Reading the interface of a minibinder for an ABM domain-containing protein

The starting design is a helical minibinder of 67 residues, modelled against an ABM domain-containing protein from Burkholderiales. Every structure here, and every gain, loss or tie in binding, is a computational estimate rather than a measurement.

Target sequence: MRVRSLLSLRVHPGQREAAAQAFARRRVLEECAEAIPGFLGGELMLSQDDPDLMYVSALWDGEASYRQWLASPVRAAQGPHLAIFLAQAPSSTLLEMAHSCNAPP

Starting binder: DEKEKLKEKFFYLKKKIEKLKKEKGKMNSTLSSYLNYMEYEIEYNLNYEYIKKLLYKLYKLYKEAKK

The predicted pose of the binder on its target:
């Protein structure tokens, strides 16, 4: 059963652009895709309402693939590069897909 | 079991860091950021060898800030 993880990140004031660049340059999502076969895609998203908030969304073919990522040495190697931006402890949740609708072309 | 021991070590170190913040009236930015990172990682990370490395890094940052 497909699941979506949503990670909320509050960064130090004025540092969100640098944090987003560090995330992209470290190839966080790309390395996840390379390491975890059940990773289906993800996004880094910047809050329109709060200049210090950003989110990471990722889609997985099941909870087992997400847990494989949580145990991955690839993930562990990335973390220190992003830790310095965190103004508070991140929060995350794992979500079951209950309904979806694609917009017509 | 091992995770519980690591969590106990982290909470002990966290209390020391919080005490240091009160004594100095502010907290070193790097130490604060790593404390935030560790609070998340101690709950979610499944690589226990990495958690041990993070605890040691946090301890070193605390010792430096204490000087």
């Amino acid at each position: 059963m497909r699941v979506r993880s949503l990670l909320s990140l509050r960064v130090h004031p004025g540092q969100r652009e640098a944090a987003a660049q560090a995330f992209a340059r470290r190839r966080v999502l790309e390395e996840c895709a390379e390491a975890i076969p059940g990773f289906l895609g993800g996004e880094l998203m910047l809050s329109q309402d709060d200049p210090d908030l950003m989110y990471v969304s990722a889609l997985w073919d099941g909870e087992a693939s997400y847990r494989q990522w949580l145990a991955s040495p690839v993930r562990a190697a990335q973390g220190p590069h992003l830790a310095i931006f965190l103004a508070q402890a991140p929060s995350s949740t794992l979500l079951e897909m209950a309904h979806s609708c694609n917009a017509p072309p | 079991d091992e995770k519980e021991k690591l969590k106990e070590k982290f909470f002990y170190l966290k209390k020391k860091i919080e005490k240091l913040k009160k004594e100095k009236g502010k907290m070193n930015s790097t130490l604060s950021s790593y404390l935030n990172y560790m609070e998340y990682e101690i709950e979610y990370n499944l690589n226990y060898e990495y958690i041990k490395k993070l605890l040691y890094k946090l301890y070193k940052l605390y010792k430096e800030a204490k000087k």

The binder leads with its second helix. Its Ser33 and Asn36 hydrogen-bond to the target's backbone between Ile84 and Ala87, Tyr37 lies against a target helix, Tyr40 reaches target Leu7, Pro90 and Ser92, and Glu41 pairs with target Arg75. Leu46 and Asn47 in the following loop, and Tyr50 in the third helix, extend the contact from target Arg67 to Pro80.

Each variant is compared with the baseline, the best design so far. Mutated positions always belong to the binder, and target residues are identified as such.

1. We begin with aspartate in place of Tyr44, which only grazes target Leu70 and Ser92. Relative to the baseline, this is predicted to make a poorer binder, and it is dropped. The variant has no reliable modelled placement, so its contacts cannot be read. Possibly aspartate holds its charge too close to the helix to find a partner.

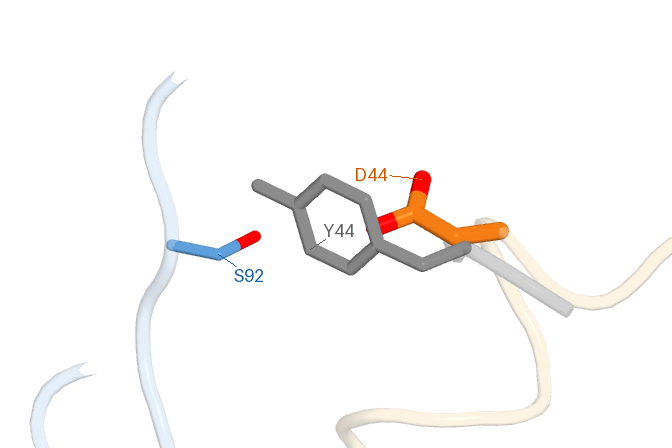
Aspartate in place of Tyr44 near target Ser92, with the old side chain gray, the new one orange and target residues blue. Dashes in these pictures mark polar contacts in a single prediction; the text goes by what most predictions agree on, which may be fewer bonds.

2. Next comes threonine in place of Asn36, which hydrogen-bonds to the backbone of target Leu86 and Ala87 and rests on target Gln88. The mutation is likely a setback, and Asn36 stays. No trustworthy pose emerges. An asparagine amide can both donate and accept hydrogen bonds along an exposed backbone, and threonine's shorter side chain probably cannot reproduce that geometry.

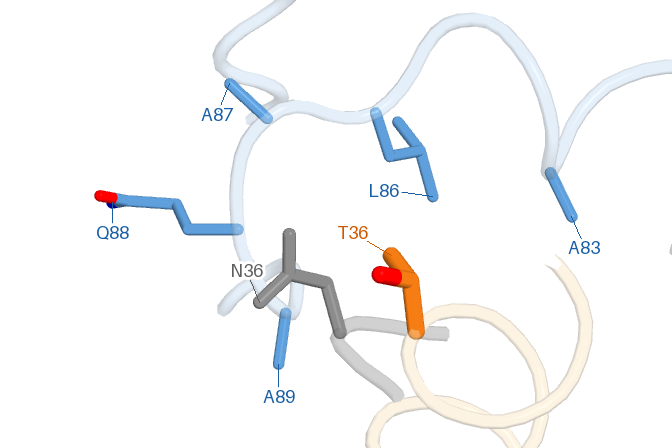
Threonine in place of Asn36, beside target Leu86, Ala87 and Gln88.

3. This variant has valine in place of Met38, which makes no lasting contact with the target. Swapping it in should leave an about equally good binder, so the baseline stands. Valine also stays clear of the target. Nearby contacts shuffle, with target Ser92 passing from binder Tyr40 to Tyr44, to no evident net effect.

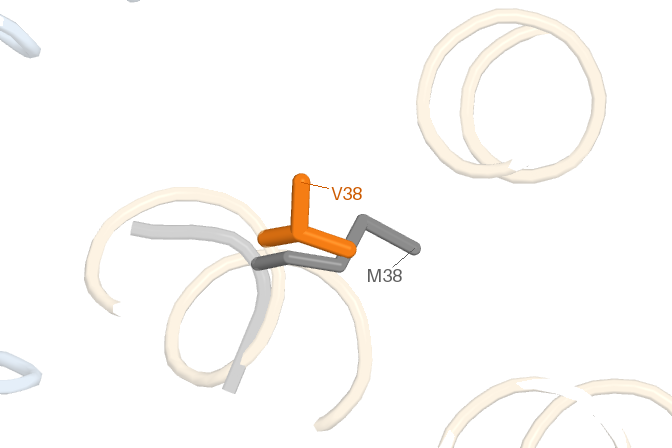
Valine in place of Met38, with no target residue close enough to draw.

4. Here we have arginine in place of Tyr37 and tryptophan in place of Tyr44. Tyr37 packs against target Gly79, Ala83 and Leu86, while Tyr44 skims target Leu70 and Ser92. Engineered into the baseline, the pair is predicted to loosen binding greatly and is discarded. The complex cannot be modelled with confidence. A charged arginine seems ill suited to that nonpolar patch, but the bulky tryptophan could also be responsible.

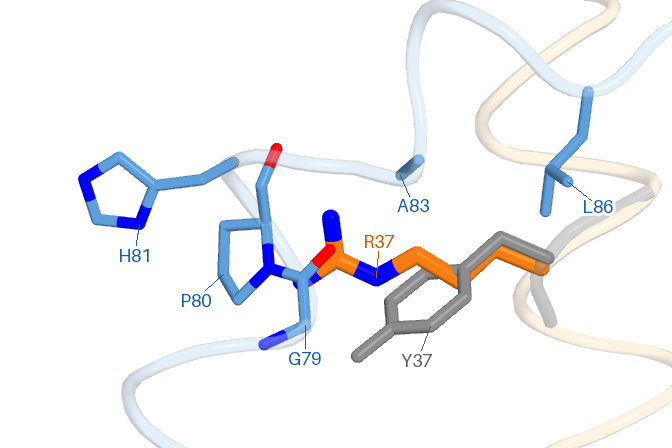
Arginine in place of Tyr37, laid onto the earlier design's pose near target Gly79, Pro80, Ala83 and Leu86.

5. Now consider arginine in place of Asn36, the residue bonded to the backbone of target Leu86 and Ala87. The prediction is a poorer binder than the baseline, which we keep. Again there is no dependable pose. With both a shorter and a longer polar replacement faring badly, the site probably needs asparagine's particular reach and bonding pattern.

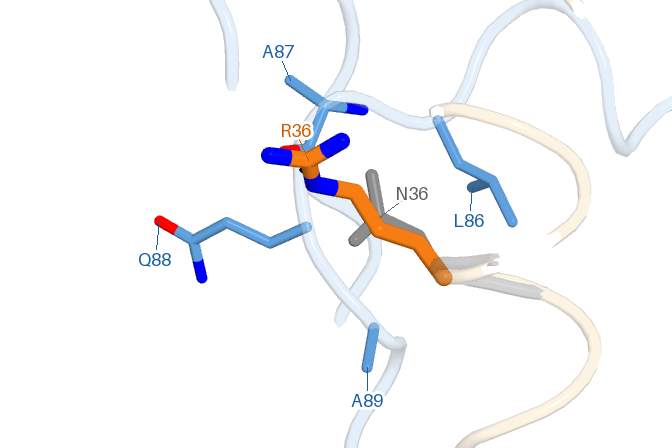
Arginine in place of Asn36, alongside target Leu86, Ala87, Gln88 and Ala89.

6. The mutation is leucine in place of Tyr50, which hydrogen-bonds to the backbone of target Ala76 and lies against that residue and target Pro80. This is likely a wash and is not adopted. Leucine settles on target Pro73 and Ala76, while binder Tyr37 picks up target Pro80. The tyrosine's hydrogen bond appears dispensable, perhaps because nonpolar packing makes up for it.

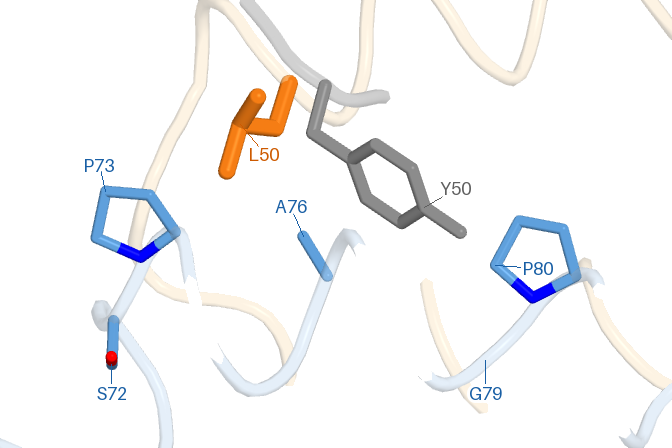
Leucine in place of Tyr50, near target Pro73, Ala76 and Pro80.

7. This variant combines arginine in place of Asn36 with isoleucine in place of Tyr37. The original residues hold the backbone of target Leu86 and Ala87 and cover target Gly79, Ala83 and Leu86. Swapping in both is expected to leave a much weaker binder, so neither is kept. No credible pose results. The drop exceeds that for Arg36 alone, suggesting that isoleucine, though nonpolar, is a poor substitute for a broad ring.

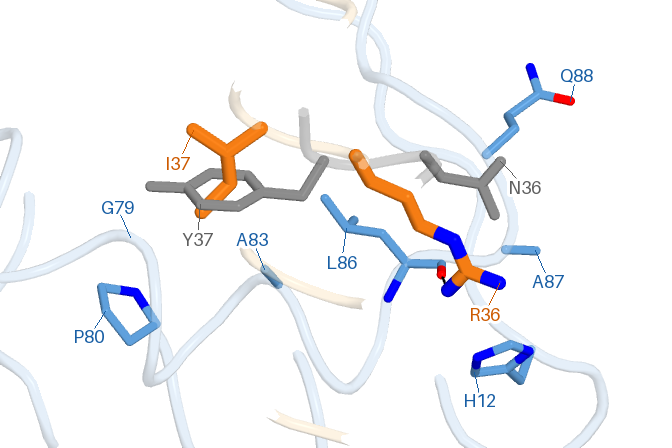
Arginine in place of Asn36 and isoleucine in place of Tyr37, near target Gly79, Ala83, Leu86, Ala87 and Gln88.

8. We next put glutamate in place of Tyr44, with its faint contacts to target Leu70 and Ser92. The mutation is predicted to tighten binding, and Glu44 enters the baseline. It only brushes target Tyr66, Leu70 and Ser92, so the contacts explain little. Aspartate carried the same charge and did worse, which suggests that glutamate's extra reach, or its greater comfort in a helix, matters.

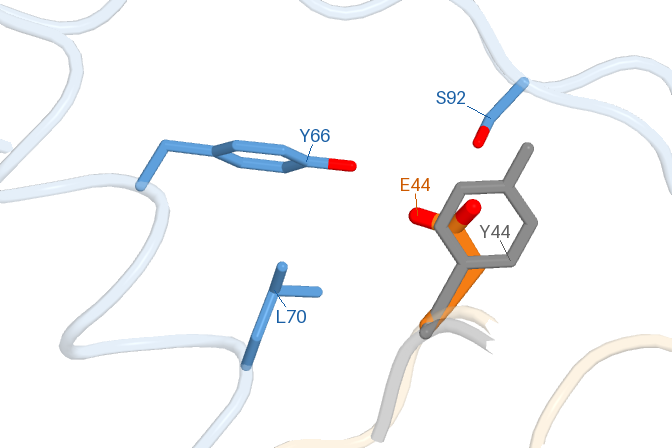
Glutamate in place of Tyr44, near target Tyr66, Leu70 and Ser92.

9. Here isoleucine goes in place of Ser29, and histidine in place of Tyr50. Ser29 has no steady partner, and Tyr50 rests on target Ala76 and hydrogen-bonds to its backbone. Relative to the baseline, the pair makes a better predicted binder, and both are carried forward. Ile29 packs against target His12, His50 sits on target Ala76 and Pro80, and binder Tyr37 also gains target Pro80. Broader packing may be the reason, but neither mutation can be credited separately.

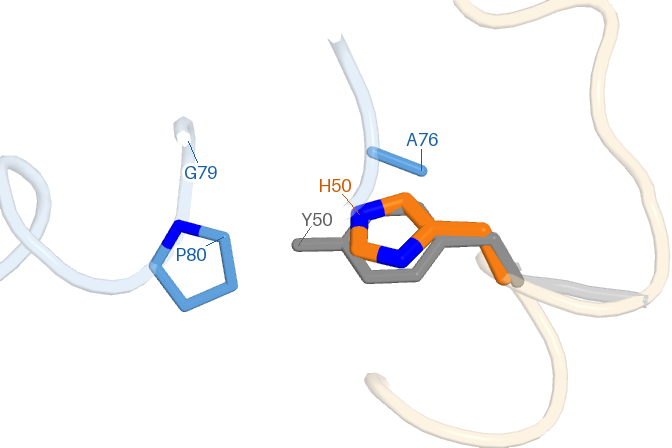
Histidine in place of Tyr50, beside target Ala76, Gly79 and Pro80.

10. This variant puts serine in place of Asn45, a loop residue just within reach of target Leu70 and Arg75. It is likely a large improvement, and Ser45 joins the baseline. Serine touches the same residues just as lightly, and binder Tyr40 loses its packing on target Ser92, so the contacts do not account for the gain. One possibility is that the smaller side chain lets the loop settle more easily.

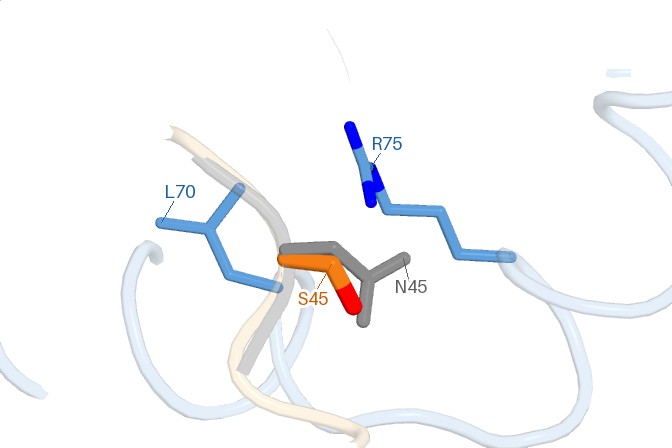
Serine in place of Asn45, near target Leu70 and Arg75.

11. Next is phenylalanine in place of Tyr40, which now packs against target Leu7 and Pro90. Swapping it in should leave an equally good binder, and Tyr40 stays. Phenylalanine keeps those contacts and adds target Ser91 and Ser92, while binder Glu44 leans on target Leu70. The ring seems to do the work, with little need for the hydroxyl.

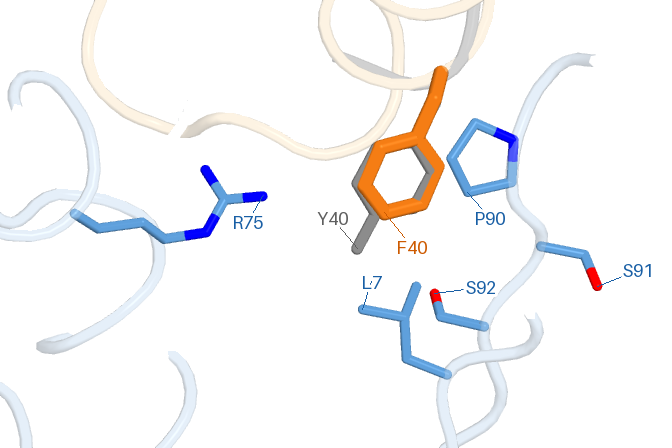
Phenylalanine in place of Tyr40, among target Leu7, Arg75, Pro90, Ser91 and Ser92.

12. The mutation is aspartate in place of Tyr56, a third-helix residue with no regular target contact. It is predicted to preserve binding, and the baseline is unchanged. Aspartate finds no partner either, which probably explains why so drastic a chemical change matters so little.

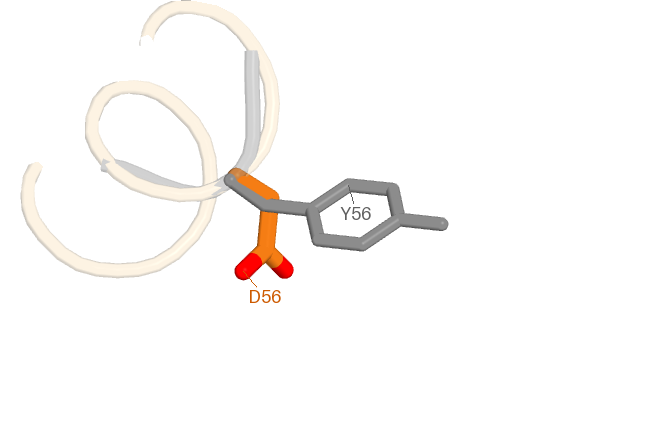
Aspartate in place of Tyr56, with no target residue near enough to show.

13. We pair glutamate in place of Thr30 with phenylalanine in place of Tyr40. Thr30 has no persistent contact, and Tyr40 lies on target Leu7 and Pro90. The result is computed to be about equivalent to the baseline and is set aside. Glu30 reaches target Ile84, and Phe40 again adds target Ser91 and Ser92. Extra contacts evidently need not mean stronger predicted binding.

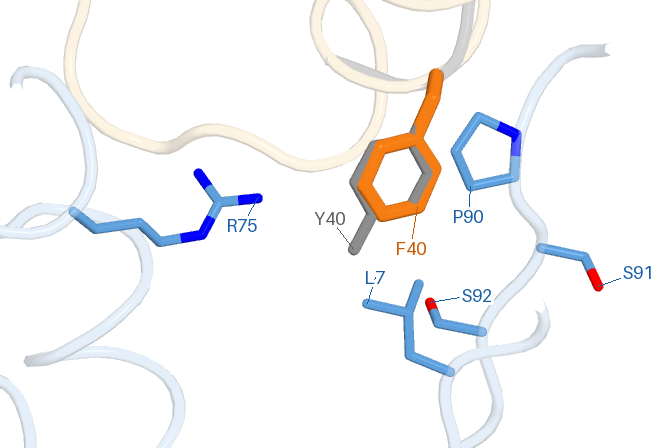
Phenylalanine in place of Tyr40 in the paired variant, near target Leu7, Pro90, Ser91 and Ser92.

14. This variant has aspartate in place of Glu41 and phenylalanine in place of Leu46. Glu41 forms a salt bridge with target Arg75. Leu46 nestles against target Arg67, Leu70 and Ala71, its backbone hydrogen-bonded to that of Leu70. The pair is likely a setback and is dropped. All those interactions survive, and binder Tyr40 gains a hydrogen bond to target Arg75, so the contacts leave the loss unexplained. Either the shorter acid or the larger ring might fit less comfortably.

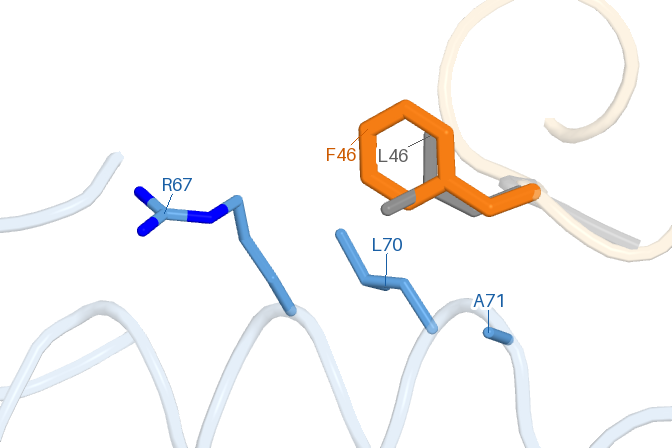
Phenylalanine in place of Leu46, against target Arg67, Leu70 and Ala71.

15. Now comes glutamate in place of Lys19, which sits in the first helix without steady target contact. Swapping it in is expected to leave binding much the same, so Lys19 remains. Glutamate makes no contact either, and the charge reversal is presumably too remote to matter.

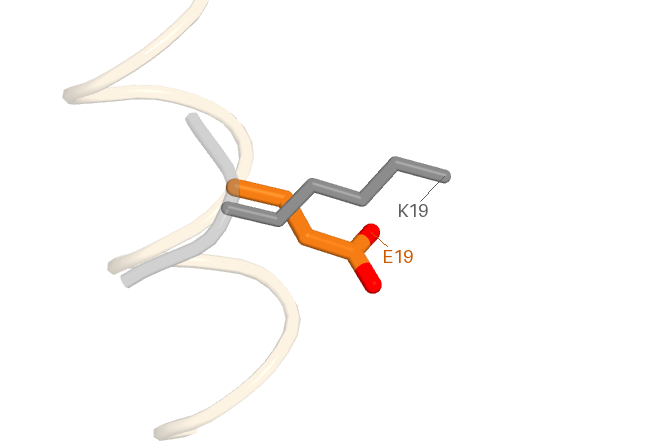
Glutamate in place of Lys19, with no target residue within drawing range.

16. Here phenylalanine goes in place of both Glu41, the partner of target Arg75, and Leu54, which grazes target Pro80. Engineered into the baseline, these mutations are predicted to loosen binding sharply, and neither is kept. Phe41 lies on target Arg75 and Ala76 without a salt bridge. Phe54 covers target Ala76 and Pro80, while binder Tyr37 and His50 lose that proline and Asn47 loses target Ala71. The missing charge pair and crowding by the new rings are both plausible causes.

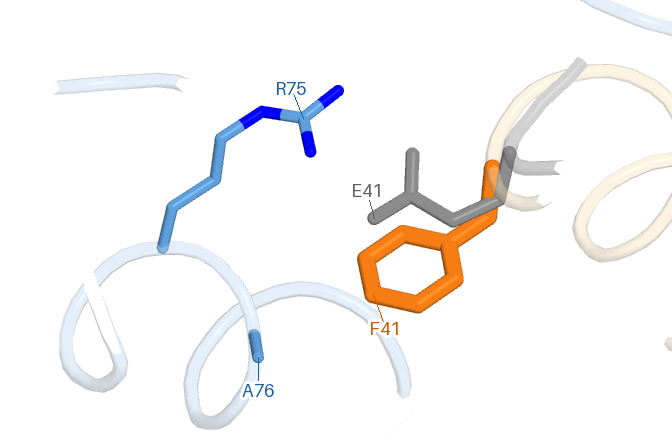
Phenylalanine in place of Glu41, next to target Arg75 and Ala76.

17. This time glutamate in place of Thr30, which lacks a steady partner, is tested alone. It makes an equivalent predicted binder and is not adopted. Glu30 again rests on target Ile84, but a charged side chain probably gains little from touching a nonpolar one at the interface's edge.

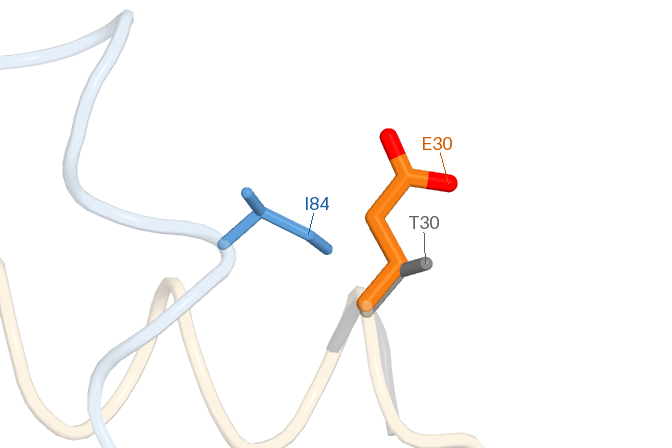
Glutamate in place of Thr30, beside target Ile84.

18. This variant carries valine in place of Lys9 and phenylalanine in place of Tyr40. Lys9 has no lasting target contact, while Tyr40 packs against target Leu7 and Pro90. The pair is likely a wash, and the baseline stands. Val9 stays off the target, and Phe40 keeps the tyrosine's contacts and adds target Ser92, again suggesting that either ring serves.

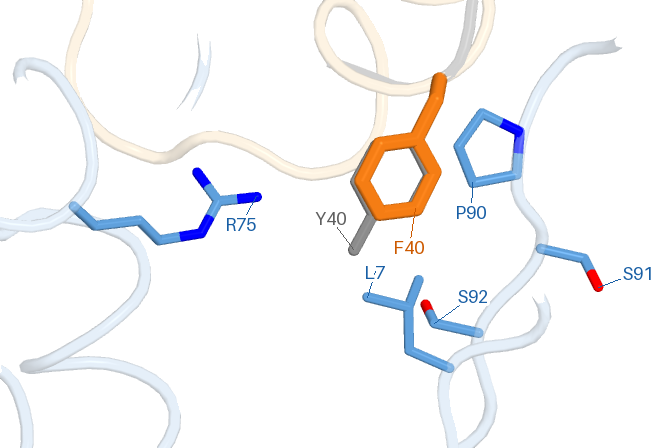
Phenylalanine in place of Tyr40 in the variant with Val9, near target Leu7, Pro90 and Ser92.

The best design overall is variant 10, which carries Ile29, Glu44, Ser45 and His50. It is predicted to bind far better than the start, with a confidently modelled interface in which Glu44 hydrogen-bonds to target Ser92.

Final binder: DEKEKLKEKFFYLKKKIEKLKKEKGKMNITLSSYLNYMEYEIEESLNYEHIKKLLYKLYKLYKEAKK

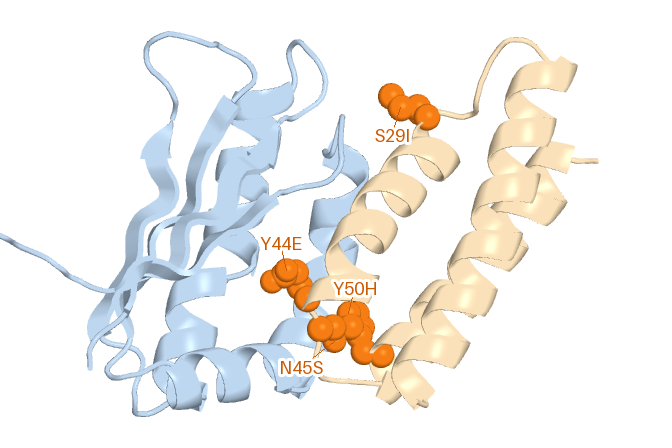
The final complex, with the target pale blue, the binder pale orange and the side chains that differ from the start as orange spheres.

What does this target want? The predictions favor a binder helix with asparagine at position 36 to meet the backbone of target Leu86 and Ala87, tyrosine at 37 over the patch from target Gly79 to Leu86, and tyrosine or phenylalanine at 40 against target Leu7 and Pro90. They support keeping Glu41 opposite target Arg75 and Leu46 against target Leu70, though these were only changed in pairs. Ser33, bonded to target His12 and Ile84, was never varied.

Around that core, the predictions favor glutamate at 44, serine at 45, and the combination of Ile29 on target His12 with His50 on target Ala76 and Pro80. They argue against threonine or arginine at 36, aspartate at 44, the tested pairs that replace Tyr37, and phenylalanines at 41 and 54 together. The mutations tried away from the interface, at 9, 19, 38 and 56, offer no predicted gain.